# Editing an antibody Fv against a Kitasatospora GntR family regulator

The binder covers a surface made of two helices, a pair of neighbouring strands and the C-terminal tail of the target, a GntR family transcriptional regulator from Kitasatospora. The sequence shown may be just one domain of that protein. Structures and outcomes here are all computed, with each effect resting on a model's assessment of the interface and none on measurement.

Target: MAESPINPSAPEWPYEQVAALLAEEIRAGKWTAGSLFATERDLSVRFGVARKTVRAALESLRADGLIYTIPRRGTFVEEPPASKNG

Starting Fv: VH: EVQLVESGGDLVKPGGSLKLSCAASGFTVYSSVMSWVRQTPDKRLEWVATIASRSDDTYYPDTVKGRFTISRDNAKNTLYLQMSSLKSEDTAMYYCTRISLWSYGDWTFKIYWGQGTSVTVSS VL: NIMMTQSPSSLAVSAGEKVTMNCKSSQSLYKNTLKTNYLAWYQQKPGQSPKLLIYWASTRHSGVPDRFTGSGSGTDFTLTISSVQTEDLAVYYCHQFLSIYRFTFGGGTKLEIK

The predicted pose of the binder on its target:
């Protein structure tokens, strides 16, 4: 029923497409800074992709510093530095 | 404002150990990605250690892995680099760095640099 | 490990001349996450720490004069100074930042003013 925005025939790997869509959402302010980010399971269902694909996308977002993980607490959207202009 | 002040650089013999410190102000070390970058006498810049924000995850290039340990003391807002089994090629100016994801409203990758502390490994 | 190779290693020019320096990476610096190249240029003047000039391959950092232009994509990048000033005496580094946890620098290009 729900259509996945992921195109498996595109030149970008599915995990790249997931990462790009989530990065757009974070930069657009859909996710409150310092709030819980979506789980692997929720994202797997939402995008219609395997959890392994979501895990790769999350690692790409982590490498960009858009999200961070606190052990046993979860994954969060990164807070801007205390001085945005510093 | 963001300030990073390194200390602990010294002259040491090969095989020796040294611990560098970096006092940070204007931000919390715990919530930042922090790194050490060194500049060798030939002016090459080399990343040598990173500690993730809000976790104990650390990263090292092969050149120093197993010999260097990055750590922080959140109560003192201080970053450390413990160096052991030092070699002459470890001679460098060591910069404490903070990785910033913001510059004038954009997601960027900007390195904030301290003044550096000098390490010389020589017989 | 991503190797960054800069050329030339040094050059000397007269003030007012155009300078071009190159940076090549061992793998593409393009990522689809932000749809851009994760390449920056740093300037280090004598006695100073490095300062950011260019990020995302071609975006000038705030306060950087228009004479500095970054270009290129993928594995091949160029920094151009359209009319060199005496204060541009520095070493220039390219820098890949595909991951905030692991990053590498080119070997540097030393610019001298005759």
């Amino acid at each position: 029923m729900a259509e996945s925005p992921i195109n498996p025939s595109a030149p970008e790997w599915p995990y790249e497409q997931v990462a790009a869509l989530l990065a757009e959402e974070i930069r657009a302010g859909k996710w409150t800074a310092g709030s819980l980010f979506a789980t692997e399971r929720d994202l797997s269902v939402r995008f219609g992709v395997a959890r392994k694909t979501v895990r790769a996308a999350l690692e790409s977002l982590r490498a960009d510093g858009l999200i961070y993980t606190i052990p046993r607490r979860g994954t969060f959207v990164e807070e801007p530095p205390a001085s945005k202009n510093g | 404002e963001v300030q990073l002040v390194e200390s602990g650089g010294d002259l040491v013999k090969p095989g020796g150990s040294l611990k560098l410190s970096c006092a940070a102000s204007g931000f919390t070390v715990y919530s930042s990605v922090m790194s050490w970058v060194r500049q060798t006498p030939d002016k090459r810049l080399e990343w040598v250690a990173t500690i993730a924000s809000r976790s104990d995850d650390t990263y090292y290039p092969d050149t120093v892995k197993g010999r260097f340990t990055i750590s922080r003391d959140n109560a003192k807002n201080t970053l450390y680099l413990q160096m052991s089994s030092l070699k002459s090629e470890d001679t460098a100016m060591y910069y404490c760095t903070r990785i910033s994801l913001w510059s004038y409203g954009d997601w960027t990758f900007k390195i904030y640099w301290g003044q550096g502390t000098s390490v010389t490994v020589s017989s | 490990n991503i190797m960054m190779t800069q050329s030339p290693s040094s050059l000397a020019v007269s003030a007012g001349e155009k300078v071009t320096m190159n940076c090549k990476s061992s793998q593409s610096l393009y990522k689809n996450t932000l749809k851009t190249n994760y390449l920056a240029w740093y300037q280090q003047k004598p006695g100073q720490s490095p300062k950011l000039l260019i990020y995302w391959a071609s975006t000038r950092h705030s306060g950087v004069p228009d004479r500095f232009t970054g270009s290129g994509s993928g594995t091949d990048f160029t920094l151009t100074i359209s009319s060199v000033q005496t204060e541009d005496l520095a070493v220039y580094y390219c820098h890949q930042f595909l991951s905030i946890y692991r990053f590498t620098f080119g070997g540097g290009t030393k610019l001298e003013i005759k």

Binder residues carry H: for the heavy chain or L: for the light chain, and target residues have no prefix. Numbering is sequential along each chain, not by an antibody scheme.

At the start, CDR-L1 lies across the helices, from E16 and A19 to S60 and D64, with CDR-L3 beside it at A63. CDR-H2 meets the strand residues Y68 and I70 and the acidic E78. CDR-H3 stretches from R27 and L66 to the tail at P80 and P81. Each step edits the reference, which is the best design so far.

## Step 1: H:W107, L:Y38 and L:S99

Once H:W107->H, L:Y38->V and L:S99->L are made, binding is expected to decrease sharply relative to the reference. The model cannot place this variant reliably, so only the old contacts are informative.

In the reference, H:W107 of CDR-H3 rests against R27 and L66, L:Y38 of CDR-L1 hydrogen-bonds to D64, and L:S99 of CDR-L3 grazes A63. Histidine offers less nonpolar surface than tryptophan, valine has no hydroxyl for D64, and leucine adds bulk. Any of these could be responsible. The starting design remains the reference.

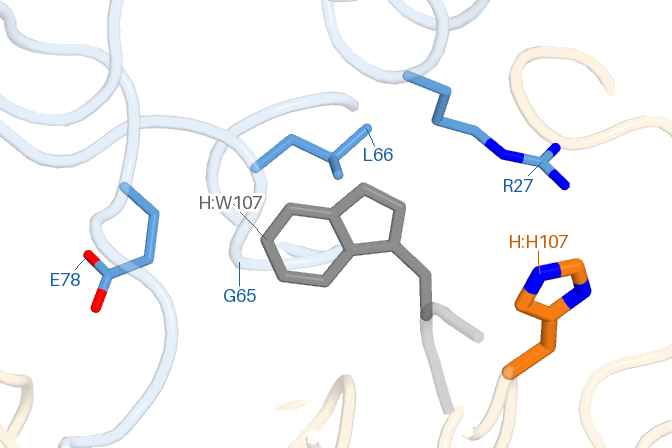
H:W107->H laid onto the reference's pose near R27, L66 and E78, with the old side chain gray, the new one orange and target residues blue. Only one of the repeated predictions is pictured each time, with dashes for its possible hydrogen bonds; only those that persist from model to model count as bonds in the text.

## Step 2: H:S103, L:L34 and L:Y101

For H:S103->A, L:L34->T and L:Y101->I, the predicted effect is strongly unfavorable for binding. No dependable binding mode emerges.

H:S103 in CDR-H3 has no lasting contact to lose. L:L34 in CDR-L1 leans on R27, and L:Y101 in CDR-L3 covers A63. Both are replaced by shorter, beta-branched residues that may fall short of the target, though the edits cannot be judged separately. None is kept.

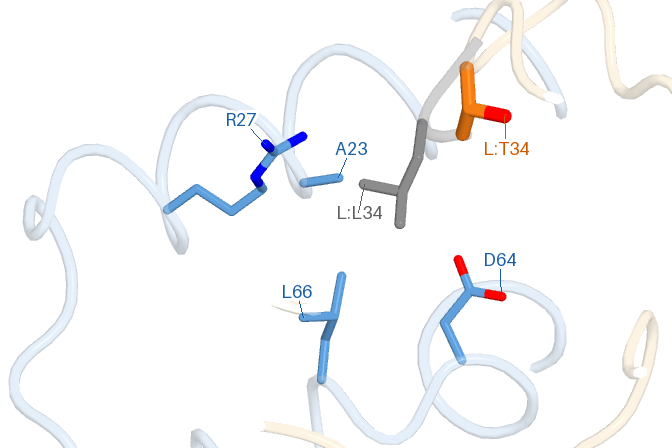
L:L34->T laid onto the reference's pose, with A23, R27, D64 and L66.

## Step 3: L:T33

L:T33->S is modelled as a clear loss.

This CDR-L1 threonine sits between the helices, against A19 and D64, and hydrogen-bonds to S60. Serine still touches A19, but it gives up the snug contact with D64 and hydrogen-bonds to that residue instead of S60. Threonine's methyl group probably fills space and helps aim the hydroxyl, so the position seems to need more than a hydroxyl alone. Threonine stays.

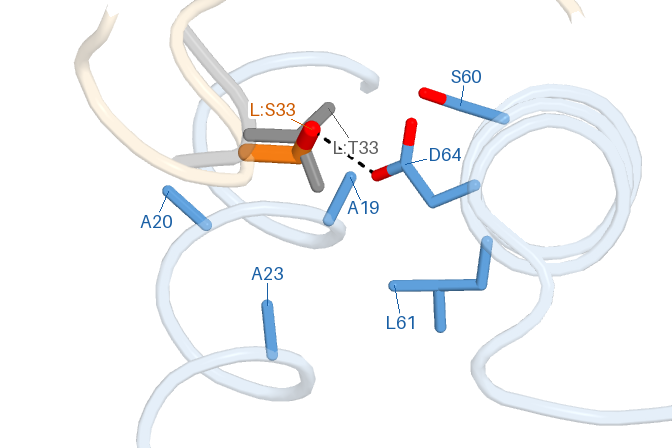
L:T33->S among A19, S60 and D64.

## Step 4: L:T33, L:L34 and L:Y101

With L:T33->W, L:L34->E and L:Y101->D, predicted binding deteriorates severely relative to the reference. The variant's placement on the target is uncertain.

Tryptophan is much larger than the threonine that fits between A19 and S60. The other edits replace the side chains lying against R27 and A63 with acids, close to the target's own acidic D64. Crowding and charge repulsion are both plausible, and the reference is unchanged.

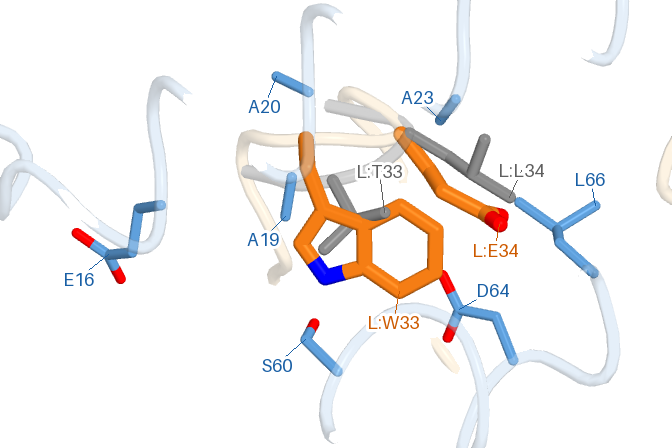
L:T33->W and L:L34->E laid onto the reference's pose, near A19, A23, S60 and D64.

## Step 5: H:S103

When H:S103->E is introduced, the modelled complex is about as tight as before.

Neither serine nor glutamate makes a persistent contact from this CDR-H3 position. The added charge presumably faces solvent, where it costs little and earns little. The edit is not carried forward.

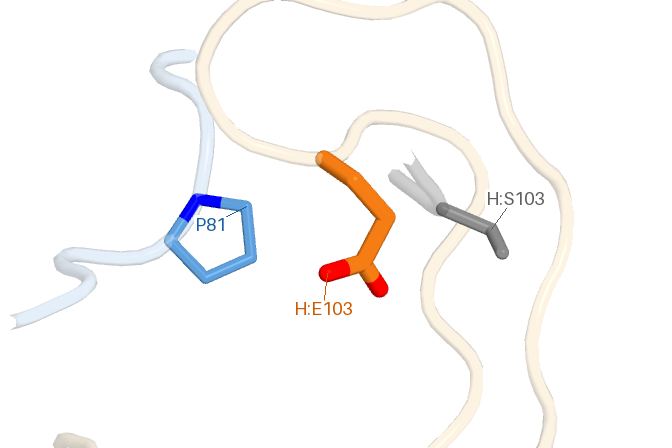
H:S103->E near P81, with the old binder laid onto the new pose.

## Step 6: H:K110

Provided H:K110->T is present, the binder's hold on the target is predicted to tighten.

This CDR-H3 residue has no sustained contact as either lysine or threonine, and the changes appear elsewhere. H:S53 gains a hydrogen bond to E78, H:W107 reaches A23, and L:N32 settles against E16. Meanwhile H:R54 leaves I70, H:S55 leaves P71, and L:L34 leaves R27.

The effect therefore looks indirect. A shorter, uncharged, beta-branched residue may alter how CDR-H3 is supported and so how the Fv seats. This variant becomes the reference.

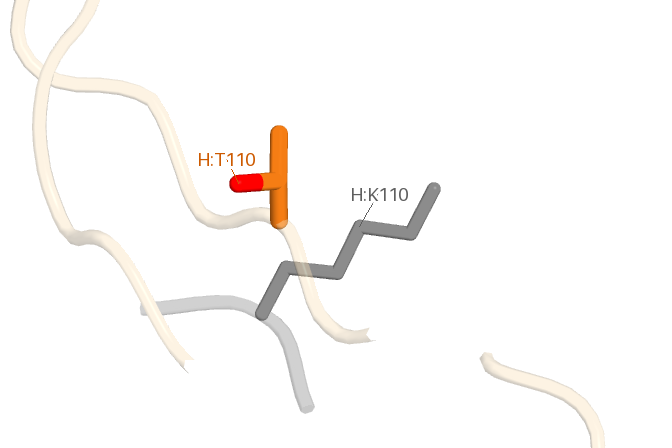
H:K110->T, with no target residue close enough to be drawn.

## Step 7: H:S100, H:Y104 and L:L34

Once H:S100->K, H:Y104->R and L:L34->F are combined, binding is expected to fall far below that of the reference.

In CDR-H3, lysine keeps serine's contact with P81, while arginine loses tyrosine's light touch on the tail from P80 to S83. L:L34 now lies against D64, and phenylalanine extends that contact to L66.

Some contacts appear elsewhere, including a hydrogen bond from L:T33 to D64. However, the H:S53 hydrogen bond to E78 and the H:R54 salt bridge to E79 both disappear. Those losses may outweigh the additions, but they cannot be traced to one edit. All three edits are dropped.

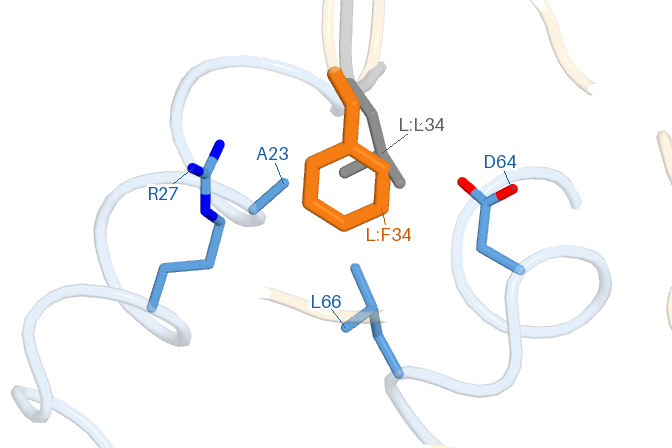
L:L34->F beside A23, R27, D64 and L66.

## Step 8: H:S53

H:S53->N has a strongly unfavorable predicted effect on binding.

Asparagine at this CDR-H2 position still hydrogen-bonds to E78, so the local contact does not explain the result. Around it, H:R54 loses its salt bridge to E79 and regains I70, H:S55 returns to P71, and H:W107 loses A23. This partly undoes the rearrangement of step 6, which suggests that the longer side chain reaches E78 only by changing how the binder sits. Serine stays.

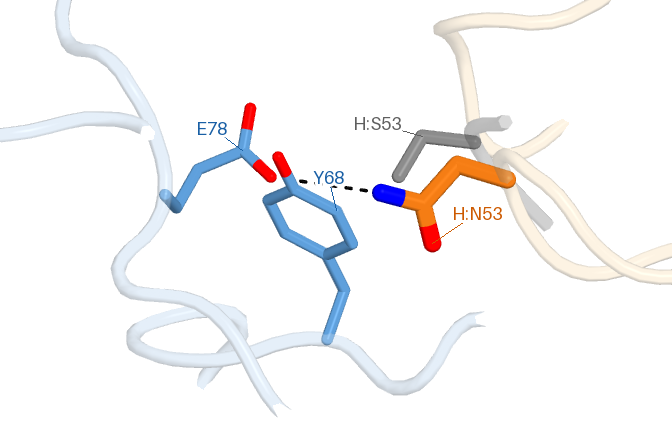
H:S53->N next to Y68 and E78.

## Step 9: H:S100, H:L101 and L:I100

H:S100->K, H:L101->F and L:I100->V together give a large predicted loss.

In CDR-H3, lysine still meets P81 and phenylalanine still meets D64, while H:W102 adds contact with E78 and E79. In CDR-L3, valine preserves the main-chain hydrogen bond to A63 but no longer rests against D64.

These modest changes do not account for so large a drop. H:S100->K also features in step 7, which makes it a suspect without isolating it. The reference stands.

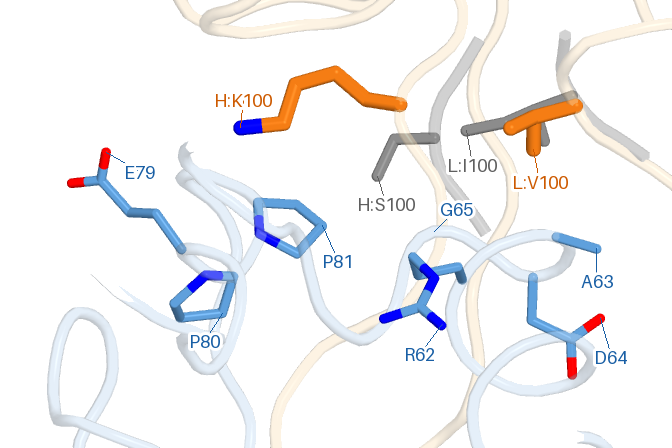
L:I100->V and H:S100->K, with R62 to G65 and E79 to P81.

## Step 10: H:G105, L:L34 and L:S99

With H:G105->Y, L:L34->G and L:S99->T, computed binding deteriorates greatly. The model finds no trustworthy arrangement for the complex.

H:G105 in CDR-H3 skims R27, where a tyrosine ring may not fit or may disturb a turn that relies on glycine. Removing the L:L34 side chain takes away its cover of D64, and threonine adds a branch at L:S99, close to A63. The edits share the result, and none is retained.

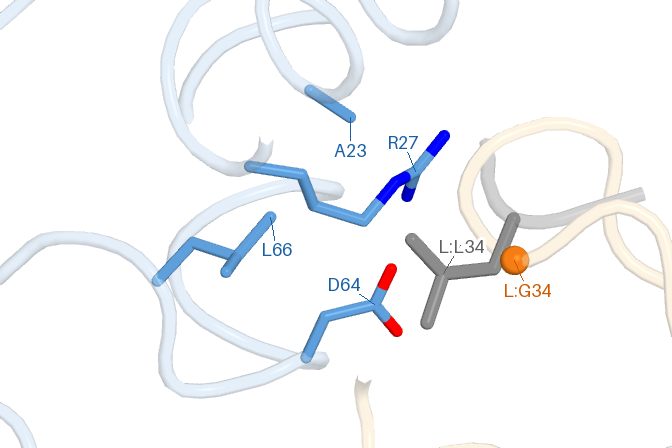
L:L34->G with A23, R27, D64 and L66.

## Step 11: L:L98

When L:L98->Q is introduced, the predicted complex is essentially no different in strength.

Leucine and glutamine at this CDR-L3 position both make only glancing contact with A63 and D64. The position seems peripheral enough to accept a polar side chain of similar size. The reference keeps leucine.

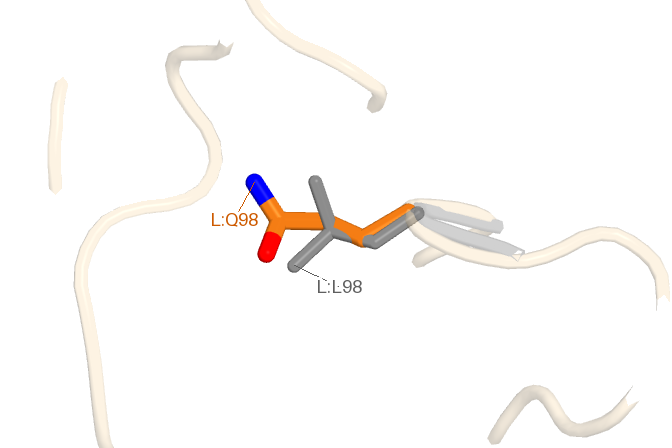
L:L98->Q, with no target residue near enough to appear.

## Step 12: H:S53, H:R54 and H:Y104

With H:S53->P, H:R54->T and H:Y104->D in place, the binder's hold is predicted to loosen considerably.

Proline cannot donate serine's hydrogen bond to E78 and merely brushes T69. Threonine gives up arginine's salt bridges to E78 and E79 and its hydrogen bond to Y68. It lies against Y68 and I70 instead and bonds to the backbone of T69. Aspartate in CDR-H3 loses the tyrosine's faint contact with the tail.

The binder also shifts, and H:W102 comes away from I26 and L66. Leaving E78 without either CDR-H2 partner and uncovering this nonpolar patch are both likely costs. The variant is set aside.

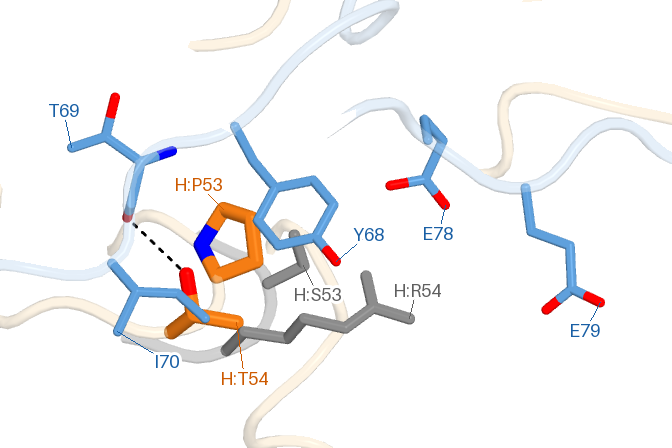
H:R54->T and H:S53->P beside Y68, T69, I70, E78 and E79.

## Step 13: H:R54, H:L101 and L:T33

Once H:R54->I, H:L101->Y and L:T33->W are made, binding is expected to decrease steeply. No well-defined complex is obtained.

Isoleucine cannot reproduce arginine's polar bonds to Y68, E78 and E79. Tyrosine enlarges the residue lying against D64, and tryptophan again replaces the small threonine bonded to S60. Crowding at L:T33 would fit both this step and step 4, but tryptophan is never tried alone. The reference is retained.

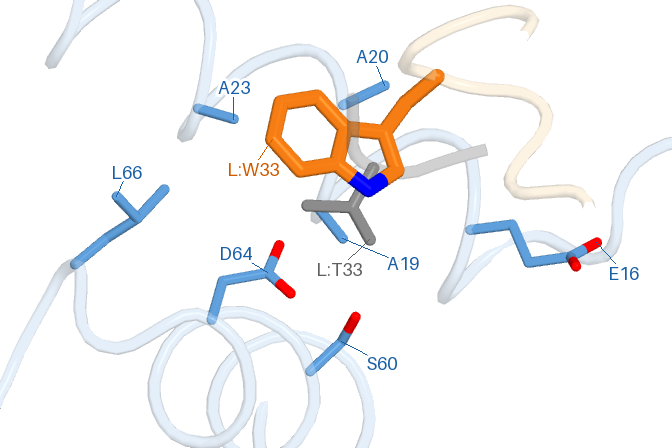
L:T33->W laid onto the reference's pose, near A19, A23, S60 and D64.

## Step 14: H:R54, H:S55 and L:N32

For H:R54->H, H:S55->T and L:N32->H, the predicted effect is favorable for binding.

In CDR-H2, histidine stays against Y68 and hydrogen-bonds to E78, while arginine's salt bridges and its bond to Y68 are lost. H:T55 lightly meets T69 and I70, where serine had no regular contact. In CDR-L1, histidine remains against E12 and E16 without asparagine's hydrogen bond to the E16 backbone. Elsewhere, H:R98 reaches P81 and L:I100 reaches G65.

The salt bridges appear dispensable in this setting, perhaps because a compact ring suits the surface of Y68. No edit can be credited alone, and all three enter the reference.

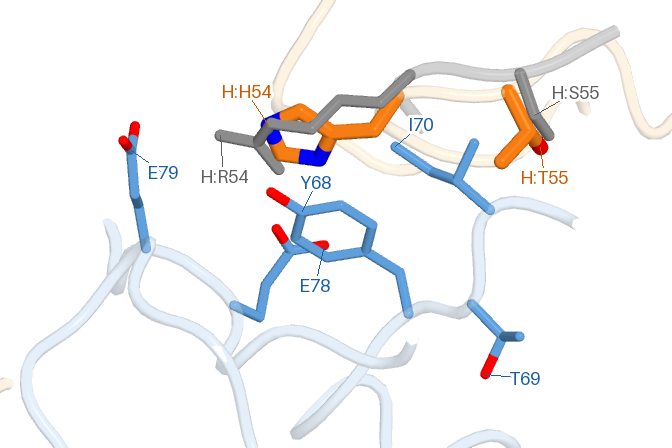
H:R54->H and H:S55->T facing Y68, T69, I70, E78 and E79.

## Step 15: H:S103, H:Y104 and L:H32

H:S103->V, H:Y104->P and L:H32->F are jointly modelled as a gain.

In CDR-H3, valine rests against S83, where serine only grazed P80 and K84. Proline keeps the contact that tyrosine now makes with P80 and adds A82. H:W102 also reaches V77. In CDR-L1, phenylalanine retains E12 and E16 and spreads along the helix to Q17 and A20.

Each new side chain is nonpolar and covers additional target surface, and proline may also stiffen the loop. Their separate contributions are unknown. This variant becomes the reference.

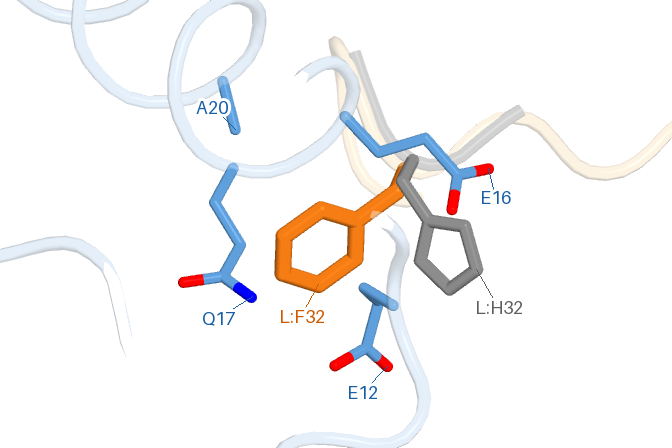
L:H32->F against E12, E16, Q17 and A20.

## Step 16: L:I100

With L:I100->V, predicted binding persists about unchanged relative to the reference.

Valine keeps the main-chain hydrogen bond to A63 and the contact with D64, losing only G65. Isoleucine's extra carbon seems to matter little. This also points toward the heavy-chain edits as the cause in step 9, although the reference there is different. Isoleucine stays.

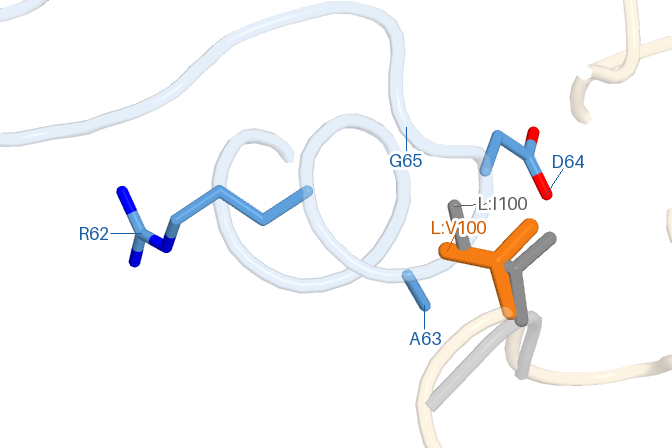
L:I100->V alongside R62, A63, D64 and G65.

## Step 17: L:K31

When L:K31->Y is introduced, the complex is predicted to be much weaker. The model no longer settles on a credible placement.

This CDR-L1 lysine forms a salt bridge with D64, which is closely surrounded by binder side chains. Tyrosine removes the balancing positive charge and brings in a rigid ring. Because the edit stands alone, the loss belongs to this position, with the missing salt bridge the likeliest reason. Lysine is kept.

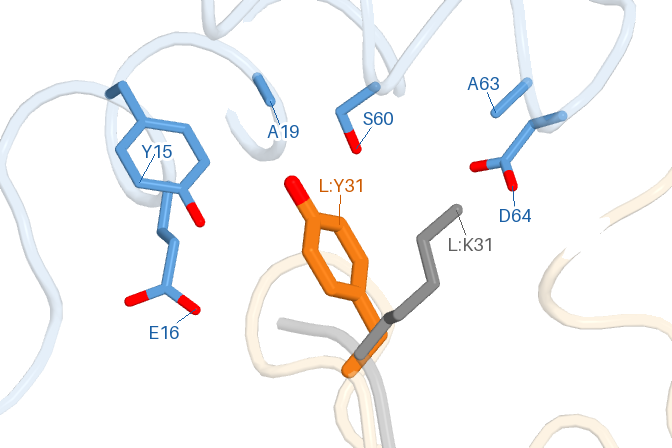
L:K31->Y laid onto the reference's pose, near E16, A19, S60 and D64.

## Step 18: H:S53, H:R98 and L:S99

If H:S53->W, H:R98->N and L:S99->G are present, the binder's hold is expected to loosen greatly.

Tryptophan loses serine's hydrogen bond to E78 and finds no replacement. Asparagine at the base of CDR-H3 no longer reaches P81, while glycine grazes A63 much as serine does. The contacts of H:W102 with V77, H:V103 with S83 and H:P104 with A82 also vanish. The heavy chain seems to loosen along the strand and tail, though no single edit is shown to cause this. The reference is unchanged.

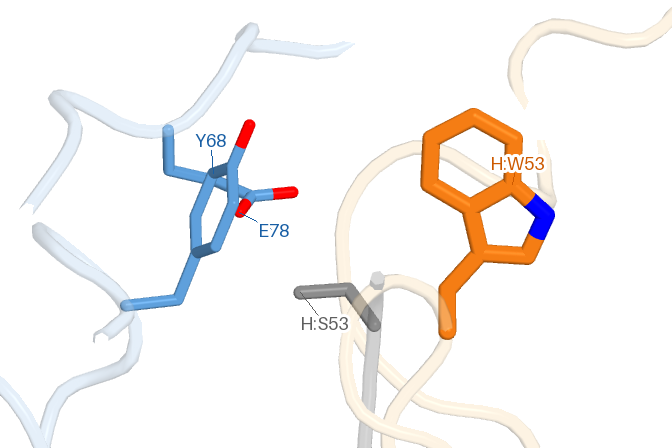
H:S53->W beside Y68 and E78.

## The resulting design

The best design overall is the variant from step 15. It differs from the start by H:R54->H, H:S55->T, H:S103->V, H:Y104->P, H:K110->T and L:N32->F. Its predicted binding is far better than that of the starting Fv, and its interface is modelled with confidence.

Final Fv: VH: EVQLVESGGDLVKPGGSLKLSCAASGFTVYSSVMSWVRQTPDKRLEWVATIASHTDDTYYPDTVKGRFTISRDNAKNTLYLQMSSLKSEDTAMYYCTRISLWVPGDWTFTIYWGQGTSVTVSS VL: NIMMTQSPSSLAVSAGEKVTMNCKSSQSLYKFTLKTNYLAWYQQKPGQSPKLLIYWASTRHSGVPDRFTGSGSGTDFTLTISSVQTEDLAVYYCHQFLSIYRFTFGGGTKLEIK

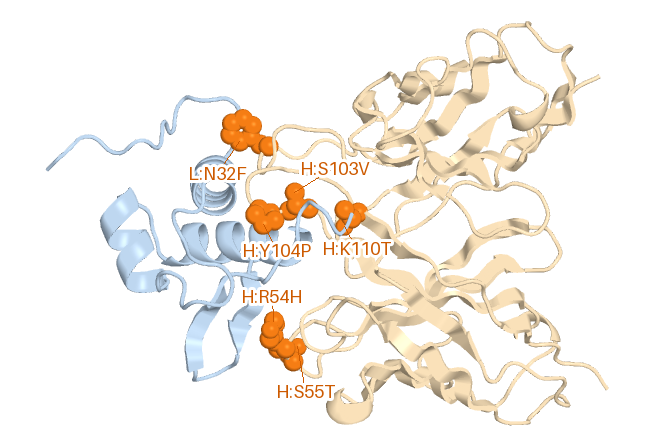
The whole final complex, with the target pale blue, the binder pale orange and the side chains that differ from the start as orange spheres.

## What this target wants from a binder

Around D64, the predictions favor a positive charge at L:K31 and a small, branched hydroxyl residue at L:T33, bonded to S60. Single edits support both. L:Y38 adds a hydrogen bond to D64, while L:L34 and H:L101 supply nonpolar cover. Next door, L:I100 bonds to A63 through its backbone and tolerates valine, and L:Y101 covers A63 and bonds to the R62 backbone.

The favored design fills the patch around R27 and L66 with large aromatics. H:W102 extends to I26, V77, E78 and P80, H:W107 extends to A23, and H:G105 bonds to R27 through its backbone. At the strands, the predictions favor a small hydrogen-bond donor at H:S53 for E78, with the ring of H:H54 against Y68.

At the edges, nonpolar side chains are favored as a group: L:F32 on the first helix, and H:V103 and H:P104 on the tail, alongside the contacts of H:R98 and H:S100 with P81. Away from the target, threonine is favored over lysine at H:110.

The predictions argue against tyrosine at L:31, serine at L:33 and even the modest enlargement of H:S53 to asparagine. Lysine at H:100, tryptophan at L:33 and replacements of L:L34 also warrant caution, although they appear only in combination with other edits.